# Tuning a minibinder against a VRR-NUC domain-containing protein

The starting design is a 75-residue minibinder that rests its first helix and fifth strand against its target, a VRR-NUC domain-containing protein.

Target sequence: MLESEFQNKLIQELKRMFKGCIVTKLDSSHIQGIPDLLILYNDKWATLECKKSVRAKKQPNQEYYVGRMNEMSFSRFICPENKEEVLHDLQQAFCS

Starting binder sequence: DRLLRALERFFRAMVGDATRAVLTDREERPDGSTVWTLRAEDDPDASMEVEVDPDGDLVRIVLSDGDESYLYRAR

The predicted pose of the binder on its target:
């Protein structure tokens, strides 16, 4: 599966899981390494960096942003192999 | 204003050690869209402008700290 196909399916799944949420694709051309997706739900935010597989390379600046953002709210690398675990954790973060 | 609160929290994550994001301007346009400008209390050069259409959907997010970064722009 192409990363873009995974991302598009993931966006639709997020909208189903979190009724009323806003999912926005962030443009990293000015700030390299920011995650692909911003999710806004109620008064909370999260970011997700999409990868085509668990073996895909993680850039150091991506690891920096995901790590820092996860300390402040919720941020993860997400791929087909870990999707169910990540979405379960996100549901706990958004609904707690 | 749950959306505004979420955006304030996201802005803090983008600017680092800001103690508080402050809504400094709110513009309501004739078509019903709204533009918010948030600034960090600790860093007057850091701001985020967010545009929301009349249906409540995000249209634009622009982060500035001397240079503008278009984080999101609906076409």
């Amino acid at each position: 599966m192409l990363e873009s196909e995974f991302q598009n399916k993931l966006i639709q799944e997020l909208k189903r899981m979190f009724k009323g949420c806003i999912v926005t694709k962030l443009d990293s051309s000015h700030i390299q390494g920011i995650p692909d997706l911003l999710i806004l739900y109620n008064d909370k935010w999260a970011t997700l960096e999409c990868k085509k597989s668990v073996r895909a390379k993680k850039q150091p600046n991506q690891e920096y942003y995901v790590g820092r953002m996860n300390e402040m709210s919720f941020s993860r690398f997400i791929c087909p192999e870990n999707k169910e675990e990540v979405l379960h954790d996100l549901q706990q973060a958004f609904c707690s | 204003d749950r959306l505004l609160r979420a955006l304030e929290r996201f802005f803090r994550a983008m600017v680092g050690d800001a103690t508080r994001a402050v809504l400094t301007d709110r513009e309501e346009r004739p078509d019903g869209s709204t533009v918010w400008t948030l600034r960090a209390e600790d860093d007057p050069d850091a701001s985020m402008e967010v545009e929301v259409d009349p249906d409540g959907d995000l249209v634009r997010i622009v982060l500035s700290d001397g240079d503008e970064s278009y984080l999101y722009r609906a076409r």

The binder's helix runs from the target's polar N42 and D43 across a hydrophobic surface that includes target L38, L40 and W45. Its strand lies beside target T24, D27, H30 and I31, and a loop touches target I22. All structures and outcomes here are computed predictions, with no experiment behind them. Each trial makes swaps in the baseline, the best design so far.

## The helix face

Trial 1 makes R2Y+L3A. Binder R2 hydrogen-bonds to target N42 and leans on target D43, while binder L3 covers target I22 and L40. The variant's predicted engagement with the target likely fades, so the baseline stays. Tyrosine touches target N42 without the hydrogen bond, and alanine hardly reaches the hydrophobic pair. Thinning both contacts at once may loosen this end of the helix.

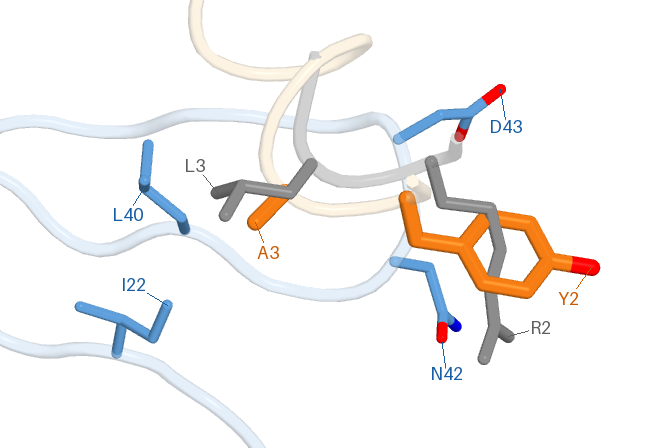
L3A and R2Y beside target I22, L40, N42 and D43, with old side chains gray, new ones orange and target residues blue. Here and below, any dashes link polar atoms that lie close in one sampled model; the text counts only contacts that most of the models share.

Trial 2, R2D+A13V, changes the same arginine along with binder A13, which sits against target W45 and M72. Predicted binding is tentatively unchanged, and neither swap is kept. Valine adds a contact with target M69, while aspartate gives up the hydrogen bond to target N42. The effects may cancel, or both may be small.

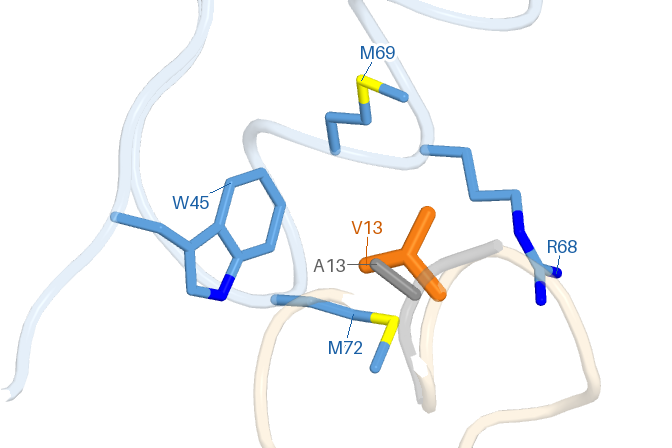
A13V among target W45, R68, M69 and M72.

## The strand and a nearby loop

Trial 3 makes L63Y+Y72F. Binder L63 only grazes target I31, and binder Y72 rests on target T24. Predicted affinity stands above that of the baseline, and both swaps carry forward. Binder Y63 finds no lasting partner, but F72 settles among target L26, I34 and L38, and binder M14 and Y70 also gain contact with target I34. Shedding the hydroxyl plausibly lets the ring enter this hydrophobic patch, though a contribution from L63Y cannot be excluded.

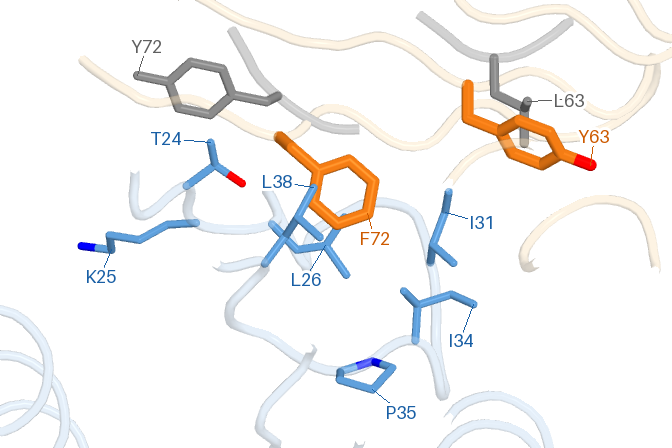
Y72F and L63Y with target T24, L26, I31, I34 and L38.

Trial 4, R2E+L58T, replaces the arginine beside target N42 and the loop leucine on target I22. As a result, much of the predicted affinity is lost, and the baseline stands. Threonine lets go of target I22, glutamate makes no hydrogen bond to target N42, and binder L71 loses its backbone bond to target D27. An acid at position 2 is tolerated in trial 2, so the smaller, more polar loop residue is the likelier cause.

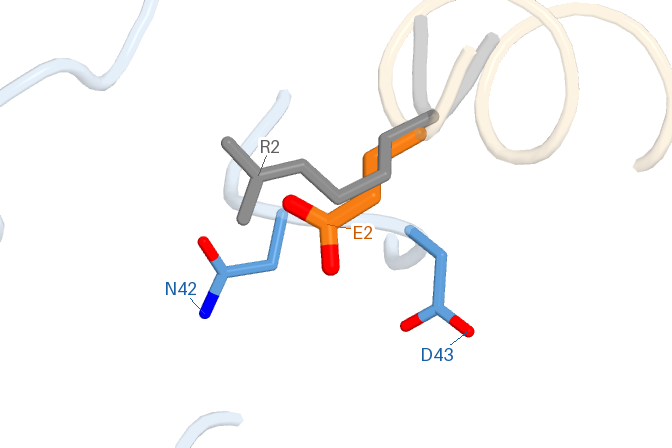
R2E next to target N42 and D43.

Trial 5 makes L71H+F72I. Binder L71 pairs backbone to backbone with target D27, and binder F72 fills the patch of target L26, I34 and L38. Modelled engagement likely fades sharply, and the swaps are dropped. The binder shifts: isoleucine meets target L26 and I31, and the backbone bonds from binder positions 71 and 73 to target D27 and K25 disappear. Together the swaps seem to pull the strand out of alignment.

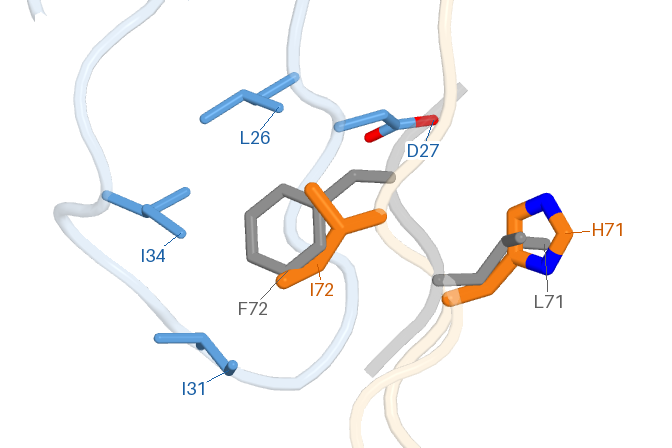
F72I and L71H near target L26, D27, I31 and I34, with the old binder laid onto the new pose.

Trial 6, E68D+L71E, changes L71 again, along with a loop glutamate that has no stable target contact. Computed binding is tentatively unchanged, so the baseline remains. Binder D68 touches target I31, and binder E71 keeps the backbone bond to target D27 despite their like charges. This suggests that backbone pairing matters more here than the leucine side chain.

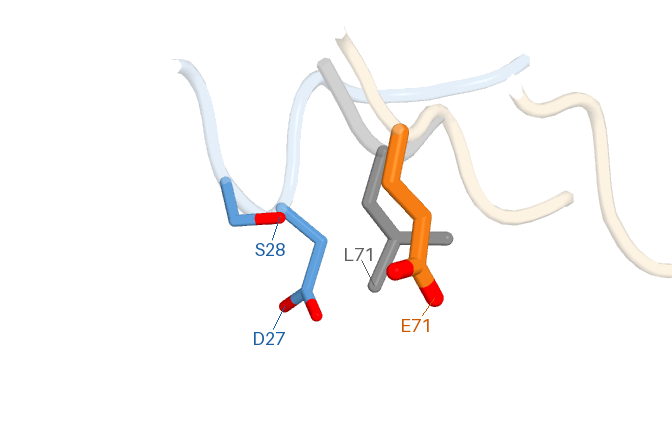
L71E alongside target D27 and S28.

## Both sides of the interface

Trial 7 makes L3F+L71K. In this baseline, binder L3 only brushes target I22, L40 and N42, while binder L71 pairs with target D27. Predicted affinity stands far below that of the baseline, which is retained. The variant has no reliable placement on the target, so contacts cannot show whether the bulkier ring or the new charge is responsible.

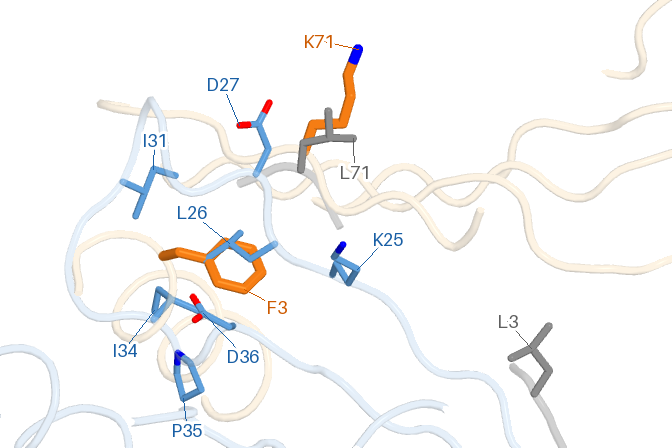
L3F and L71K laid onto the baseline's pose, with target K25, L26, D27 and I34.

Trial 8, R5Y+R9L, replaces two helix arginines. Binder R5 lies against target D43, and binder R9 forms both a salt bridge with that aspartate and a hydrogen bond to its backbone. A large share of the expected affinity is lost, and the swaps are discarded. No dependable bound arrangement emerges. Neither replacement can pair its charge with the acid, which probably costs the helix an anchor.

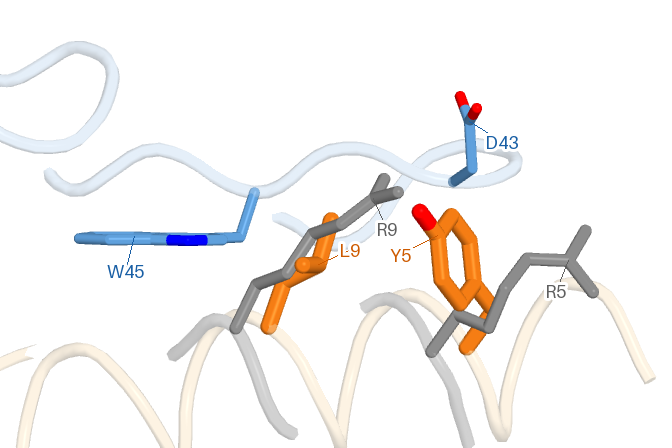
R9L and R5Y with target D43 and W45.

Trial 9 makes R2P+F72Y, altering the hydrogen-bond partner of target N42 and the ring in the hydrophobic patch. Predicted engagement likely fades steeply, leaving the baseline in place. The variant's position is too uncertain for contacts to be read. Restoring the hydroxyl may disfavor burial of the ring, and proline may also alter the start of the helix.

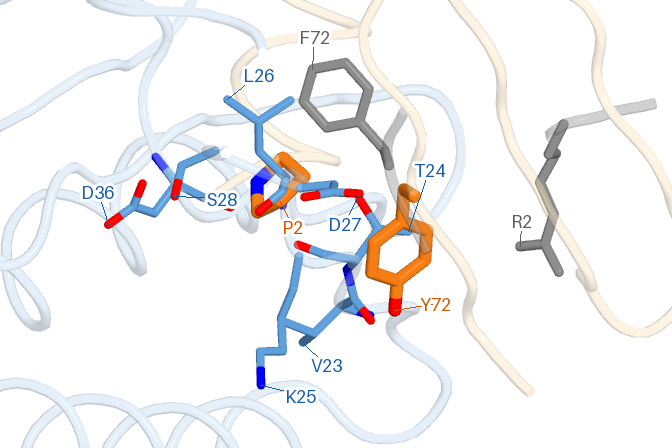
F72Y and R2P laid onto the baseline's pose, with target T24, K25, L26 and D27.

Trial 10, R2K+L58A, returns to the residues that touch target N42 and I22. Modelled binding is tentatively reduced, and neither swap is kept. Lysine preserves the charge but not the hydrogen bond, and alanine scarcely reaches target I22. As in trial 4, binder L3 and V59 take up contact with that isoleucine, apparently without making up for L58. Both trials also change R2, so the leucine's role remains an inference.

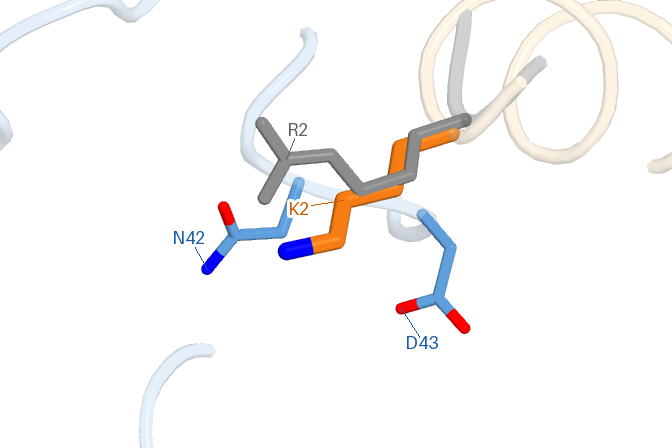
R2K next to target N42 and D43.

## Around the hydrophobic patch

Trial 11 makes D17V+F72I. Binder D17, in a loop, skims target M72, while binder F72 spans target L26, I34 and L38. Computed affinity stands well below that of the baseline, so the pair is set aside. Valine now rests on target M72, but isoleucine retains only target L26. A shorter, branched side chain probably cannot span the patch as a flat ring does, however hydrophobic it is.

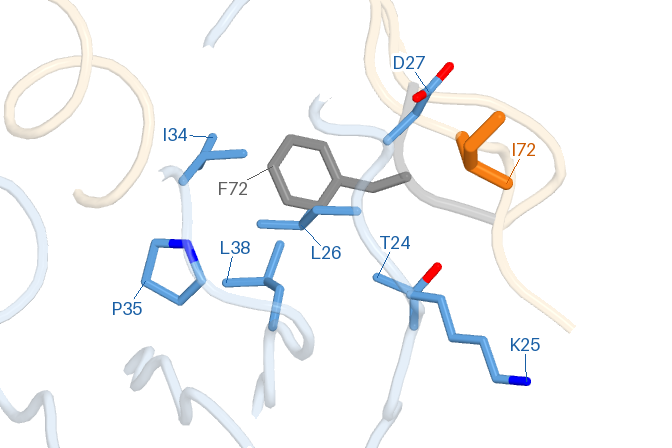
F72I with target L26, I34 and L38.

Trial 12, S69H+F72Y, changes the same ring and a serine lightly touching target H30 and I31. Predicted affinity is lost as a result, and the baseline holds. Histidine contacts both of those residues and hydrogen-bonds to the backbone of target H30, but tyrosine leaves the patch for target T24, its partner in the starting design. Since binder Y63 is still present, the hydroxyl is the likely reason the ring moves.

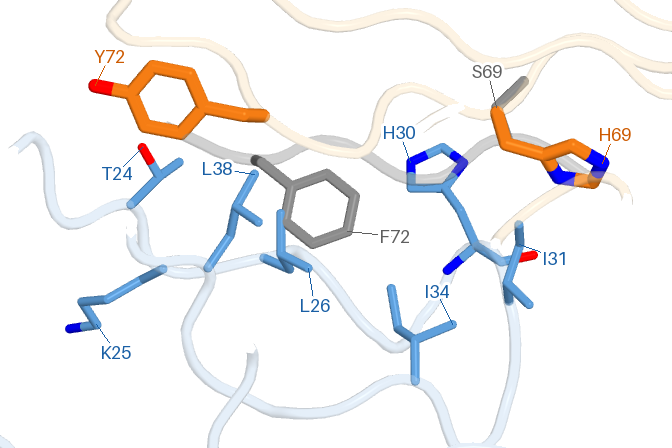
F72Y and S69H with target T24, L26, H30, I31, I34 and L38.

Trial 13 makes L71N+F72I, at the positions that pair with target D27 and fill the patch. The variant's modelled engagement likely fades, and it is not carried forward. Both new residues make only glancing contact, and the backbone bonds to target D27 and K25 are gone. Those bonds survive F72I in trial 11, so changing the two neighbors together may be what unpairs the strand. The contacts do not explain why the drop is milder here.

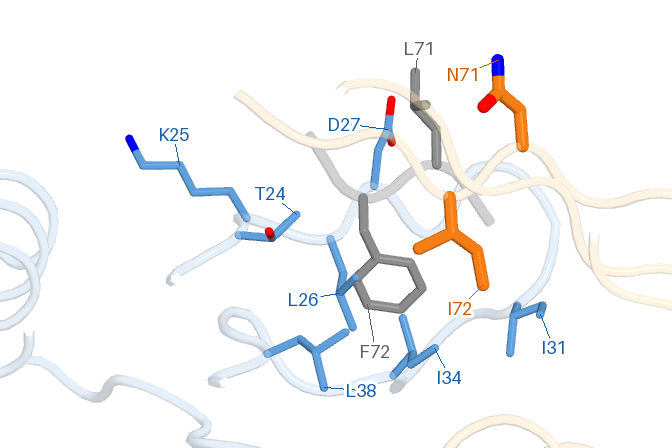
F72I and L71N with target K25, L26, D27, I31 and I34.

## The middle of the helix

Trial 14 makes L7A+F10S. Binder L7 covers target L40, and binder F10 lies against target L38 and W45. Predicted binding is, tentatively, much reduced, and the baseline stays. The binder adopts a different pose, with serine hydrogen-bonding to the backbone of target P60 and alanine just reaching target Y64. The two large hydrophobic side chains probably help hold the helix at its original site.

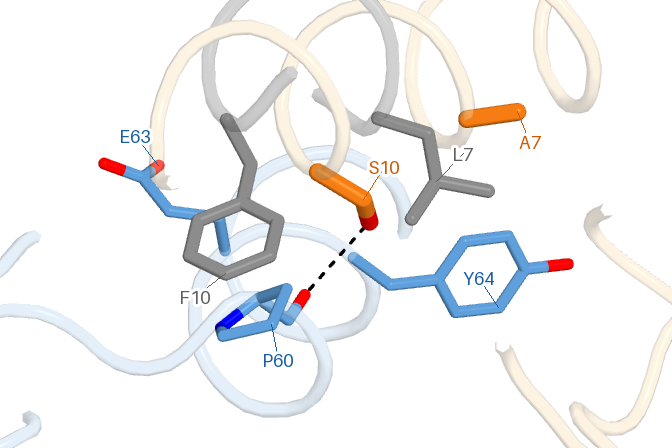
F10S and L7A near target P60, E63 and Y64, with the old binder laid onto the new pose.

Trial 15 makes A6F+I61M. Binder A6 tucks against target D43 and K44, while binder I61 grazes target L38. Expected affinity stands far below that of the baseline, and both swaps are dropped. No trustworthy pose is found. A phenyl ring may be too large where the helix runs so close to the target, though the methionine could also contribute.

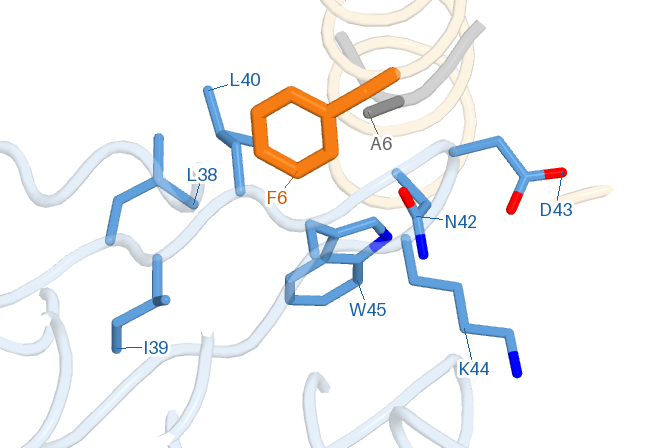
A6F laid onto the baseline's pose, with target L40, N42, D43, K44 and W45.

## Where the strand meets the target loop

Trial 16 makes S69L+Y70V. Binder S69 brushes target H30 and I31, and binder Y70 rests on target I31 and I34. As a result, predicted affinity is gained, and the variant becomes the baseline. Binder L69 pairs its backbone with that of target H30, which binder E68 now touches too. Valine keeps the tyrosine's partners and adds target S29. Valine favors strand geometry, and its smaller size may let the backbones approach, but neither swap is tested alone.

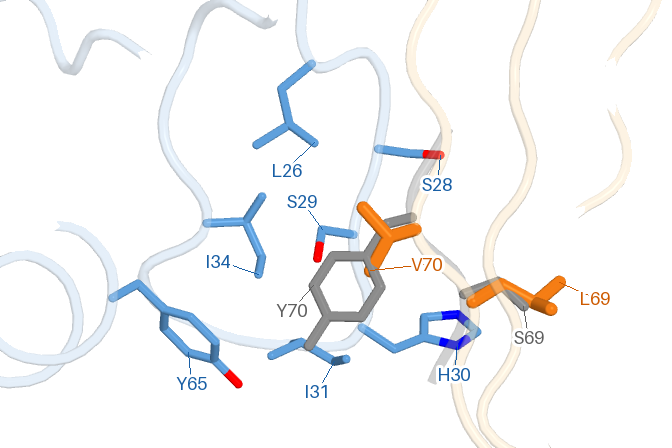
Y70V and S69L with target S28, S29, H30, I31 and I34.

## What the target wants from a binder

The best design carries L63Y+S69L+Y70V+Y72F. It has a confidently modelled interface and is predicted to bind far better than the start.

Final binder sequence: DRLLRALERFFRAMVGDATRAVLTDREERPDGSTVWTLRAEDDPDASMEVEVDPDGDLVRIVYSDGDELVLFRAR

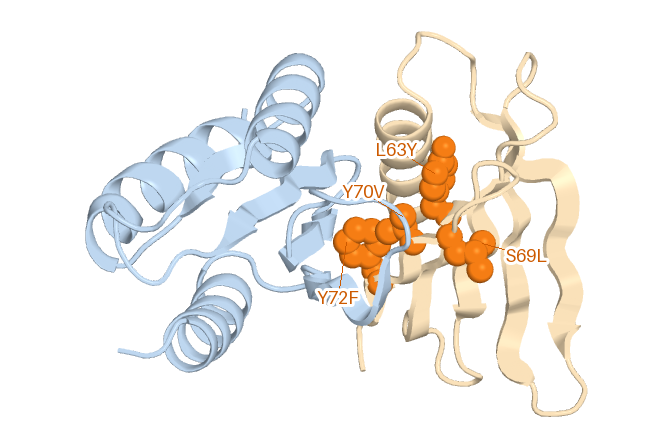
The whole final complex, with the target pale blue, the binder pale orange and side chains that differ from the start as orange spheres.

The predictions favor a strand paired with the target's backbone: binder position 69 with target H30, binder 71 with target D27 and S28, and binder 73 with target K25. Binder R73 also forms a salt bridge with target D27. Along this strand they favor leucine and valine together at 69 and 70, and phenylalanine at 72 to span target L26, I34 and L38. Binder Y63 has no evident role in contact.

On the binder's helix, the favored pattern is large hydrophobic residues at 7 and 10, a small residue at 6, and arginines at 5 and 9 facing target D43. In the loop, it is leucine at 58 against target I22. Binder positions 2, 13, 68 and 71 tolerate some change.

The predictions disfavor tyrosine or isoleucine at binder position 72, shrinking the hydrophobic anchors, removing the arginine pair and disturbing the strand's backbone bonds. Because the swaps come in pairs, each single-position preference is an inference. Across the trials, though, a new contact at the rim does not appear to repay the loss of the ring from the hydrophobic patch.